Scientist: The target is the CSON013684 protein from Culicoides, possibly just one domain of it: MLSHKIILLSIIYLSYHIDFSYQSKDKASLKVTNKIYSNLFVRRREEHKHLLQHLKTTDKYEKRYKLIELAFEKIINGLRDSKGTLEDVNYNPGLEFPDDQGITDALAFVLENTCLLSDLILHFPDISYRILKNVRDWKPLLNWCIKYTKQVDQVVDNISMKMLELSYQEINEEERSPEYFNPYLEANQKKQPNQDIRKINEKKPKKKIKKGPQLTGGRSEL

The starting binder is this nanobody: QVQLQESGGGLVQAGGSLRLSCAASGRTSRIFIMGWFRKAPGKEREFVAAINLIDGSIYYADSVKGRFAFSRDNAKNTVYLQMNSLKPEDTAVYYCVAGLSILIRISDPDDYNYWGQGTQVTVSS

The two are predicted to dock like this:
């Protein structure tokens, strides 16, 4: 989609020729409503799709691995910091987006980057697990982030919610439904038609050939 | 919760050079991109240069490419803008900026979450 012109003009044309909204951006930027942010969140998710496509078309495995590794390192560090901020002020995900810019920044960071990290895990599970095995306490962190993000259902769209549910099951193998499967990995396999020749010979590789999405993951026992 | 402090502006003759610096403090772990914008009187804010802190890629506006050089000191959360071959058209207040989103529209000022106070650069003919 024509994203470069829409991105370039998004704030201006989202204002839809309203000079007041364009001029007051600097003064009113401290107040972000759920509706305003949910529109931005959808745009961020579209941008994440473009990043994922770029990574899929990177032709050298080592270059792809390095880019994902750098992204994981930066994202995980930012998630730890943002989790700390949200916990220090006891901000509960709820119906109203916060007024304070520091809390707003931390919340937005968690929402956007939990989704992006989940995308990376589902699309590139082998690379992701190689990186994560060297990250201390990664599973508690990611589980916290996923559970937290799923509580903000007034902002996070249904497609992203379904993706987060799949990511939770991907990460927590012991809580997967019997029908769990990773549809993002299956879509990649469909682009290589000879991949299914192997006739499910029971010694299915540990390569994340999962089955069956299901709805129970991400329960808020979190 | 990020503070940006610029320095290095001033008055310089055309053809001369200046070096701007910007120190970031506070919660810098969330910063994905740092850069510079400038605003001349009667003009909109204009993108100058930016660096992606994930992979180190540097981007320049066409009007400054080849004359300005962006660099950073990883240990000090500081970026620099070396401005060479300055022209009167470069006269502006220069702002350090920081973005908290992994992908942004690099030339859109509304995509940057934090702005410094600005430092005046004046290039006399």
């Amino acid at each position: 989609m024509l994203s470069h012109k829409i991105i370039l003009l998004s704030i201006i044309y989202l204002s839809y020729h309203i000079d007041f909204s364009y001029q007051s951006k600097d003064k009113a930027s401290l107040k972000v409503t759920n509706k305003i942010y949910s529109n931005l969140f959808v745009r961020r998710r579209e941008e994440h799709k473009h990043l994922l496509q770029h990574l899929k078309t990177t032709d050298k495995y080592e270059k792809r691995y390095k880019l994902i590794e750098l992204a994981f390192e930066k994202i995980i560090n930012g998630l730890r910091d943002s989790k700390g901020t949200l916990e220090d002020v006891n901000y509960n995900p709820g119906l109203e987006f916060p007024d304070d810019q520091g809390i707003t920044d931390a919340l937005a960071f968690v929402l956007e980057n939990t989704c992006l990290l989940s995308d990376l895990i589902l699309h590139f599970p082998d690379i992701s697990y190689r990186i994560l095995k060297n990250v201390r306490d990664w599973k508690p962190l990611l589980n916290w982030c996923i559970k937290y993000t799923k509580q903000v259902d007034q902002v996070v769209d249904n497609i992203s919610m379904k993706m987060l549910e799949l990511s939770y099951q991907e990460i927590n193998e012991e809580e997967r439904s019997p029908e769990y499967f990773n549809p993002y990995l299956e879509a990649n396999q469909k682009k290589q038609p000879n991949q299914d020749i192997r006739k499910i010979n029971e010694k299915k590789p540990k390569k994340k050939i999962k089955k069956g999405p299901q709805l129970t993951g991400g329960r808020s026992e979190l | 919760q990020v503070q940006l402090q610029e320095s290095g502006g001033g008055l310089v003759q055309a053809g001369g050079s200046l070096r701007l610096s910007c120190a970031a403090s506070g919660r810098t772990s969330r910063i994905f991109i740092m850069g510079w914008f400038r605003k001349a009187p009667g003009k909109e804010r204009e993108f100058v240069a930016a660096i992606n802190l994930i992979d180190g890629s540097i981007y320049y506006a066409d009007s400054v490419k080849g004359r300005f050089a962006f660099s950073r000191d990883n240990a000090k959360n500081t970026v620099y803008l070396q401005m060479n071959s300055l022209k009167p058209e470069d006269t502006a207040v220069y702002y350090c900026v920081a973005g908290l989103s992994i992908l942004i529209r690099i030339s859109d000022p509304d995509d940057y979450n934090y702005w410094g106070q600005g430092t005046q650069v004046t290039v006399s003919s």

Numbering each chain sequentially, rather than by an antibody scheme, how does it sit?

Colleague: Every structure and binding verdict here is computed, not measured. The binder lies against the target's helices. In CDR1, R27 and R30 form salt bridges with target D81, and F32 rests against target K74, I75, F109 and N113. CDR2's I54 touches target L70 and K74, while CDR3 reaches target R44, E47, Q101, D105 and L116.

Scientist: Does L100R weaken or strengthen the binder's grip?

Colleague: It is predicted to weaken it greatly. In CDR3, L100 packs against target D105. Arginine might seem a natural partner for that acid, but the mutant has no reliable pose. Perhaps the site needs a compact, nonpolar side chain. We keep the starting design.

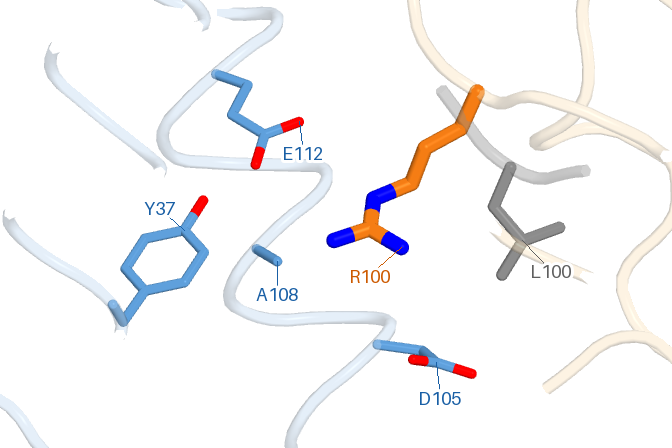
L100R near target Y37, D105, A108 and E112, with the old side chain gray, the new one orange and target residues blue. Each close-up shows one of several predicted models, with close polar atoms joined by dashes; the text follows the consensus of the predictions, so the two can differ.

Scientist: Does L103M+D110G make it a weaker binder?

Colleague: No, a stronger one in the predictions, and it becomes the running best. Both changes are in CDR3. L103 touches target E47, whereas methionine also reaches L51 as the pose shifts, and binder R105 picks up target Y13. Position 110 has no lasting contact either way. Flexible methionine may fit the helix better, but the pair shares the credit.

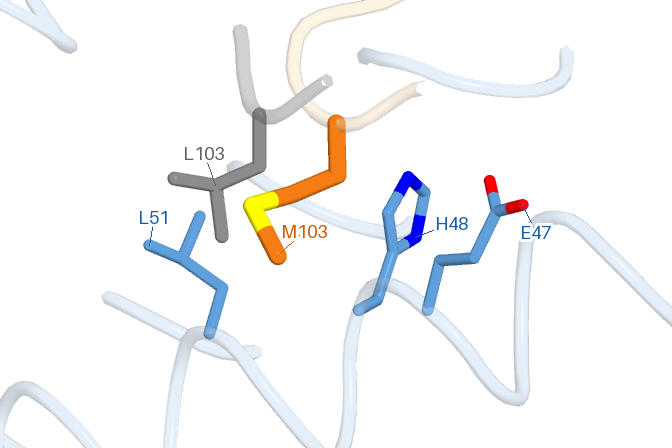
L103M beside target E47, H48 and L51.

Scientist: Does the N113R mutant outperform the running best?

Colleague: Yes, it is predicted to, so we carry it forward. This CDR3 asparagine only grazes target Q101 and D105. Arginine packs against both, hydrogen-bonds to Q101 and forms a salt bridge with D105. Its reach and branched, charged tip seem to outweigh the packing that binder Y114 loses on those same residues.

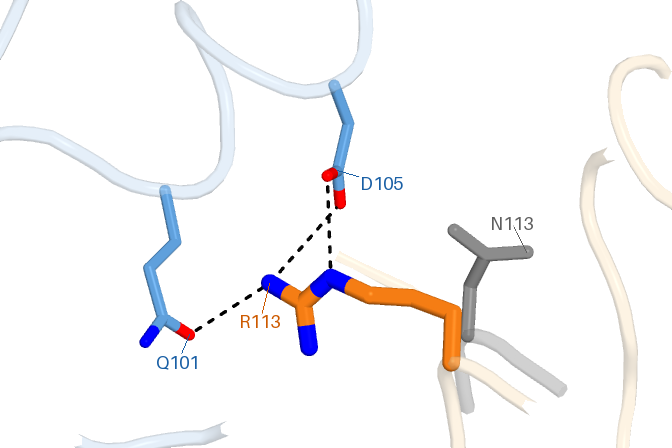
N113R with target Q101 and D105.

Scientist: Does I104M+R105V loosen or tighten the grip?

Colleague: The prediction is a much looser grip, so both are dropped. In CDR3, I104 has no regular partner, and methionine merely brushes target E47. Valine at 105 keeps the contact with target Y13 and removes a positive charge near target R43. That sounds helpful, so the contacts don't explain the loss.

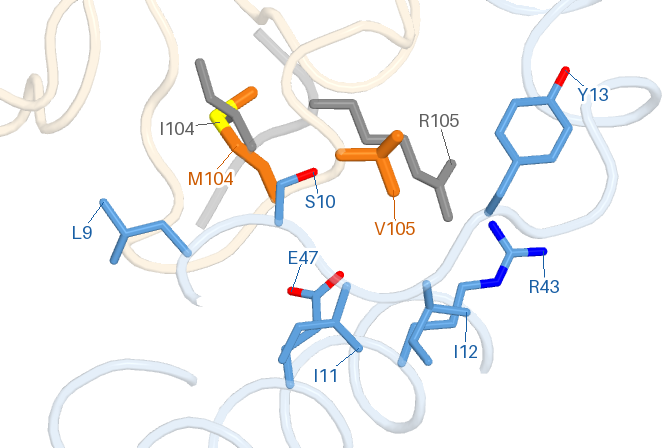
I104M+R105V near target residues including Y13, R43 and E47.

Scientist: Is the binder weaker with M103P?

Colleague: Yes, far weaker as modelled, and methionine stays. In the running best it touches target I11 and E47. Proline touches E47, H48 and L51 in a shifted pose, so contact isn't lacking. Unlike leucine or methionine, proline restricts the backbone, which may distort CDR3.

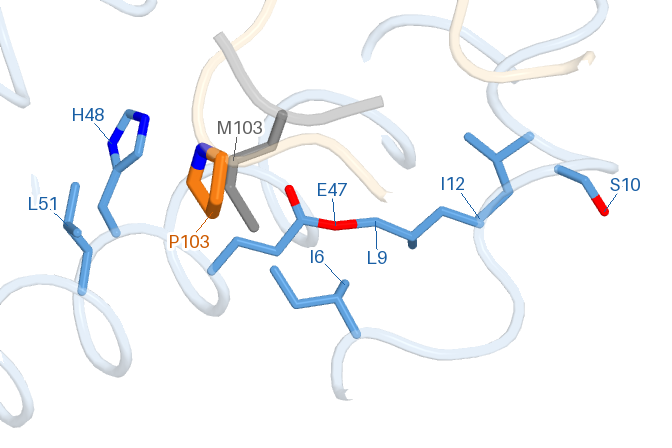
M103P with target E47, H48, L51 and nearby residues.

Scientist: Would Y114N beat the running best?

Colleague: No, it is predicted to fall far behind. Y114, at the end of CDR3, hydrogen-bonds to target D105. Asparagine is probably too short to substitute and finds no stable partner. The pose moves, and binder D111 loses a salt bridge with target R43. Tyrosine stays.

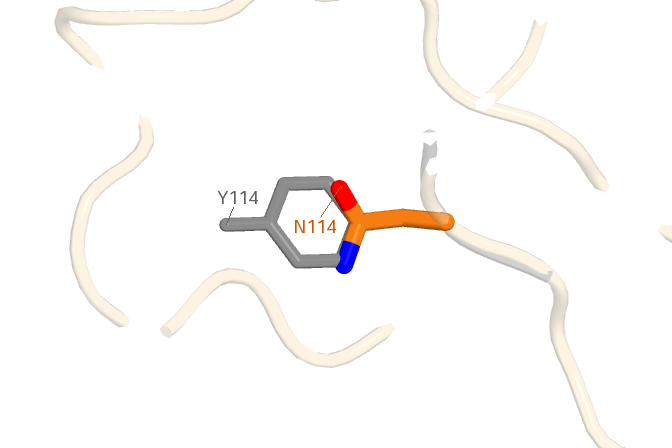
Y114N, with the old binder overlaid on the new pose and no target residue near enough to draw.

Scientist: Which way does R30K+D55K move the grip?

Colleague: Sharply down in the predictions, so neither is kept. Besides bridging to target D81, binder R30 hydrogen-bonds to S82 and T85 and packs against S82, A106 and F109. D55, in CDR2, only skims target L67 and L70. The mutant can't be placed with confidence. Lysine probably cannot reproduce arginine's network, though the charge reversal at 55 may also contribute.

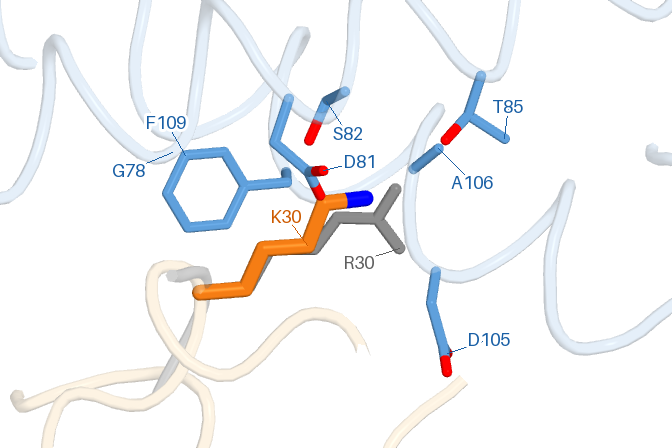
R30K overlaid on the earlier pose, among target residues including D81, S82, T85 and F109.

Scientist: Does R105F+D108T make for weaker binding?

Colleague: Yes, weaker by prediction, and we discard it. These CDR3 changes remove two like-charge pairings: binder R105 with target R43, and binder D108 with target D19. However, phenylalanine trades packing on target Y13 for glancing contact with I6, L9 and S10, and threonine has no steady partner. The D111 bridge to target R43 also goes. Relieving apparent repulsion seems insufficient.

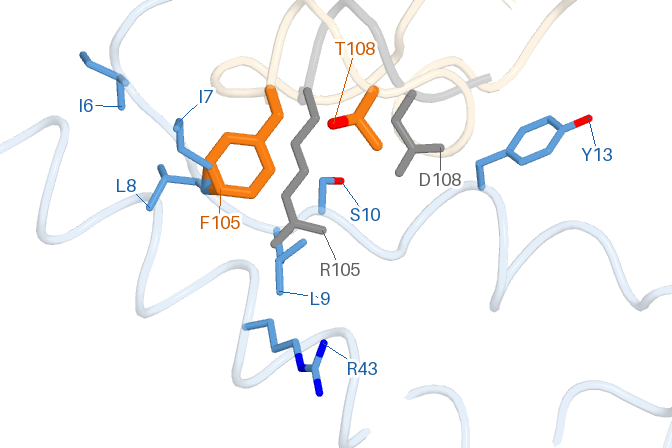
R105F+D108T near target residues including I6, L9, S10, Y13 and R43.

Scientist: Does I31L+D108E outperform the running best?

Colleague: No, they are predicted to perform about alike, so the running best stands. CDR1 position 31 hydrogen-bonds to target K74 through its backbone, which leucine does too. Glutamate at 108 no longer sits near target D19. The binder's D111 bridge disappears here as well, so that bridge alone seems unlikely to decide outcomes.

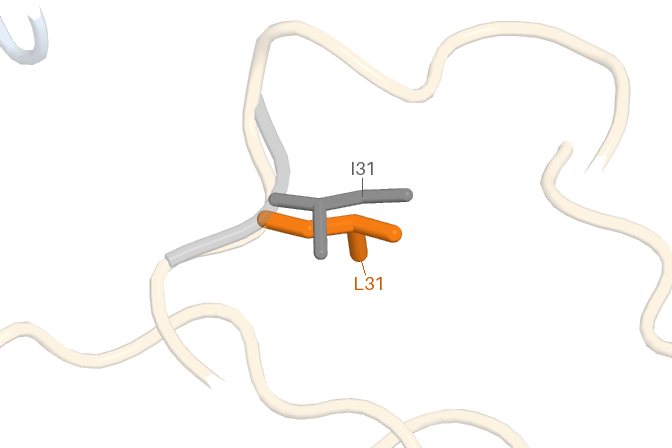
I31L, with no target residue close enough to draw.

Scientist: Does D111K strengthen or weaken the hold?

Colleague: It weakens the computed hold, so aspartate stays. This CDR3 residue swaps its salt bridge with target R43 for one with E47, but lands near positive R44. The shifted pose adds contacts from binder D55 to target L67 and binder I104 to target H50. Even so, a positive charge appears ill suited beside the target's two arginines.

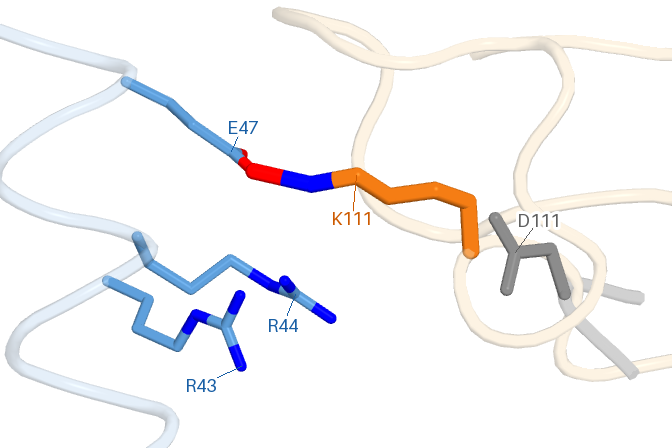
D111K with target R43, R44 and E47.

Scientist: Is the R113K mutant a weaker binder?

Colleague: Yes, it is expected to be much weaker, and we keep arginine. Lysine still bridges to target D105 and touches Q101, but loses the hydrogen bond to Q101 and the packing on D105. The pose shifts, again breaking binder D111's bridge. Arginine's flat, multiply bonding tip apparently matters beyond its charge.

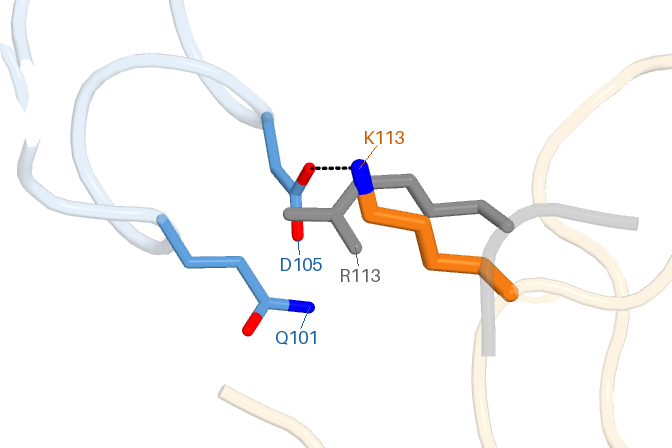
R113K beside target Q101 and D105.

Scientist: Does I33Y+S101T do better than the running best?

Colleague: Yes, it is predicted to do better, and both changes carry forward. In CDR1, I33 has no consistent contact, while tyrosine just reaches T216 in a target loop. In CDR3, serine hydrogen-bonds to and packs against target R44, whereas threonine keeps only the packing. The pose shifts, but these contacts don't explain the gain or show which change supplies it.

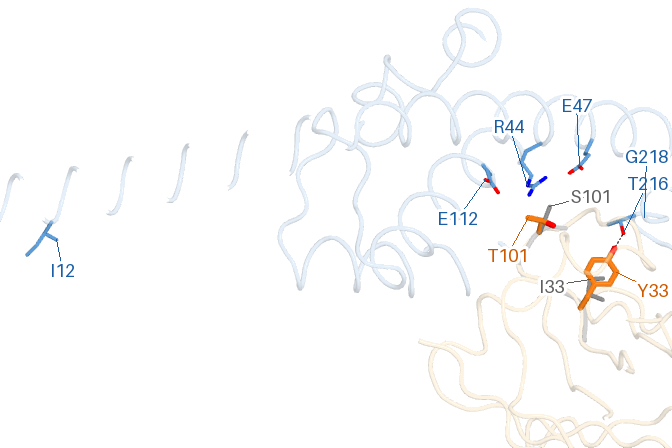
I33Y+S101T near target residues including R44, E47 and T216.

Scientist: Does D111E+Y114E tighten or loosen the grip?

Colleague: It loosens the predicted grip, so we leave both out. Binder position 111 exchanges its bridge to target R43 for a place near acidic E47. Position 114 exchanges its hydrogen bond to target D105 for another acid-to-acid encounter. Repulsion at either could be responsible.

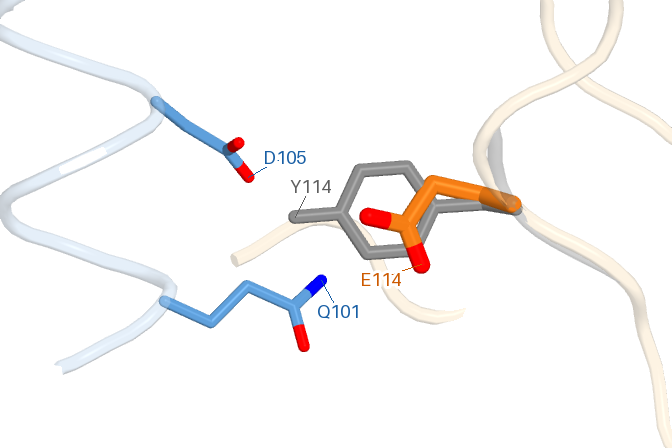
Y114E near target Q101 and D105, with the old binder overlaid on the new pose.

Scientist: Does S29K+Y114R leave the binder weaker?

Colleague: Yes, weaker in the predictions, and it isn't adopted. CDR1 position 29 moves from touching target N77 to touching D81. Arginine at 114 replaces tyrosine's hydrogen bond with a salt bridge to target D105 and packs on Q101, which binder R113 stops touching. The neighboring arginines may compete, though S29K could share the blame.

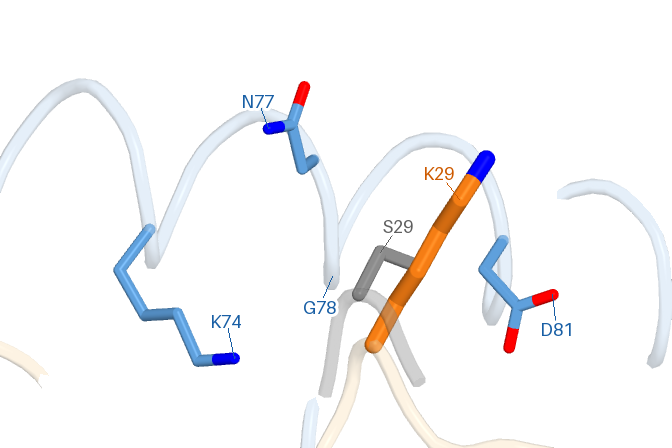
S29K beside target K74, N77, G78 and D81.

Scientist: Which design is best overall?

Colleague: The one carrying I33Y+S101T+L103M+D110G+N113R. It has a confidently modelled interface and is predicted to bind far better than the start: QVQLQESGGGLVQAGGSLRLSCAASGRTSRIFYMGWFRKAPGKEREFVAAINLIDGSIYYADSVKGRFAFSRDNAKNTVYLQMNSLKPEDTAVYYCVAGLTIMIRISDPGDYRYWGQGTQVTVSS

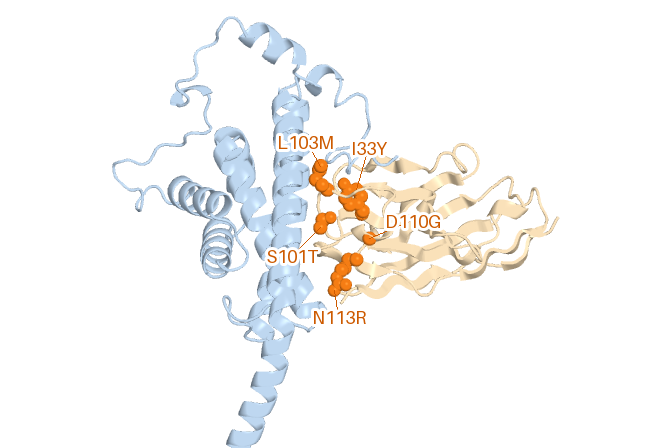
The final complex, with the target pale blue, the binder pale orange and side chains differing from the start as orange spheres.

Scientist: What does this target want from a binder?

Colleague: The predictions favor arginines at two acidic sites: binder R27 and R30 at target D81, and binder R113 at target D105, supported by Y114's hydrogen bond. Nonpolar side chains supply much of the packing, with binder F32 against target I75 and F109, I54 against L70 and A71, L100 against D105, I102 against L51 and L116, and M103 against E47 and L51. Aspartate at 111 suits target R43. Y33, T101 and G110 belong to favored pairs, though their individual value is unknown.

The predictions argue against arginine at 100, proline at 103, lysine at 111 or 113, and asparagine at 114. Less certainly, since those changes come in pairs, they disfavor replacing R30 or R105, or putting a charge at 114. Complementary charge appears to help only when the side chain's shape also fits.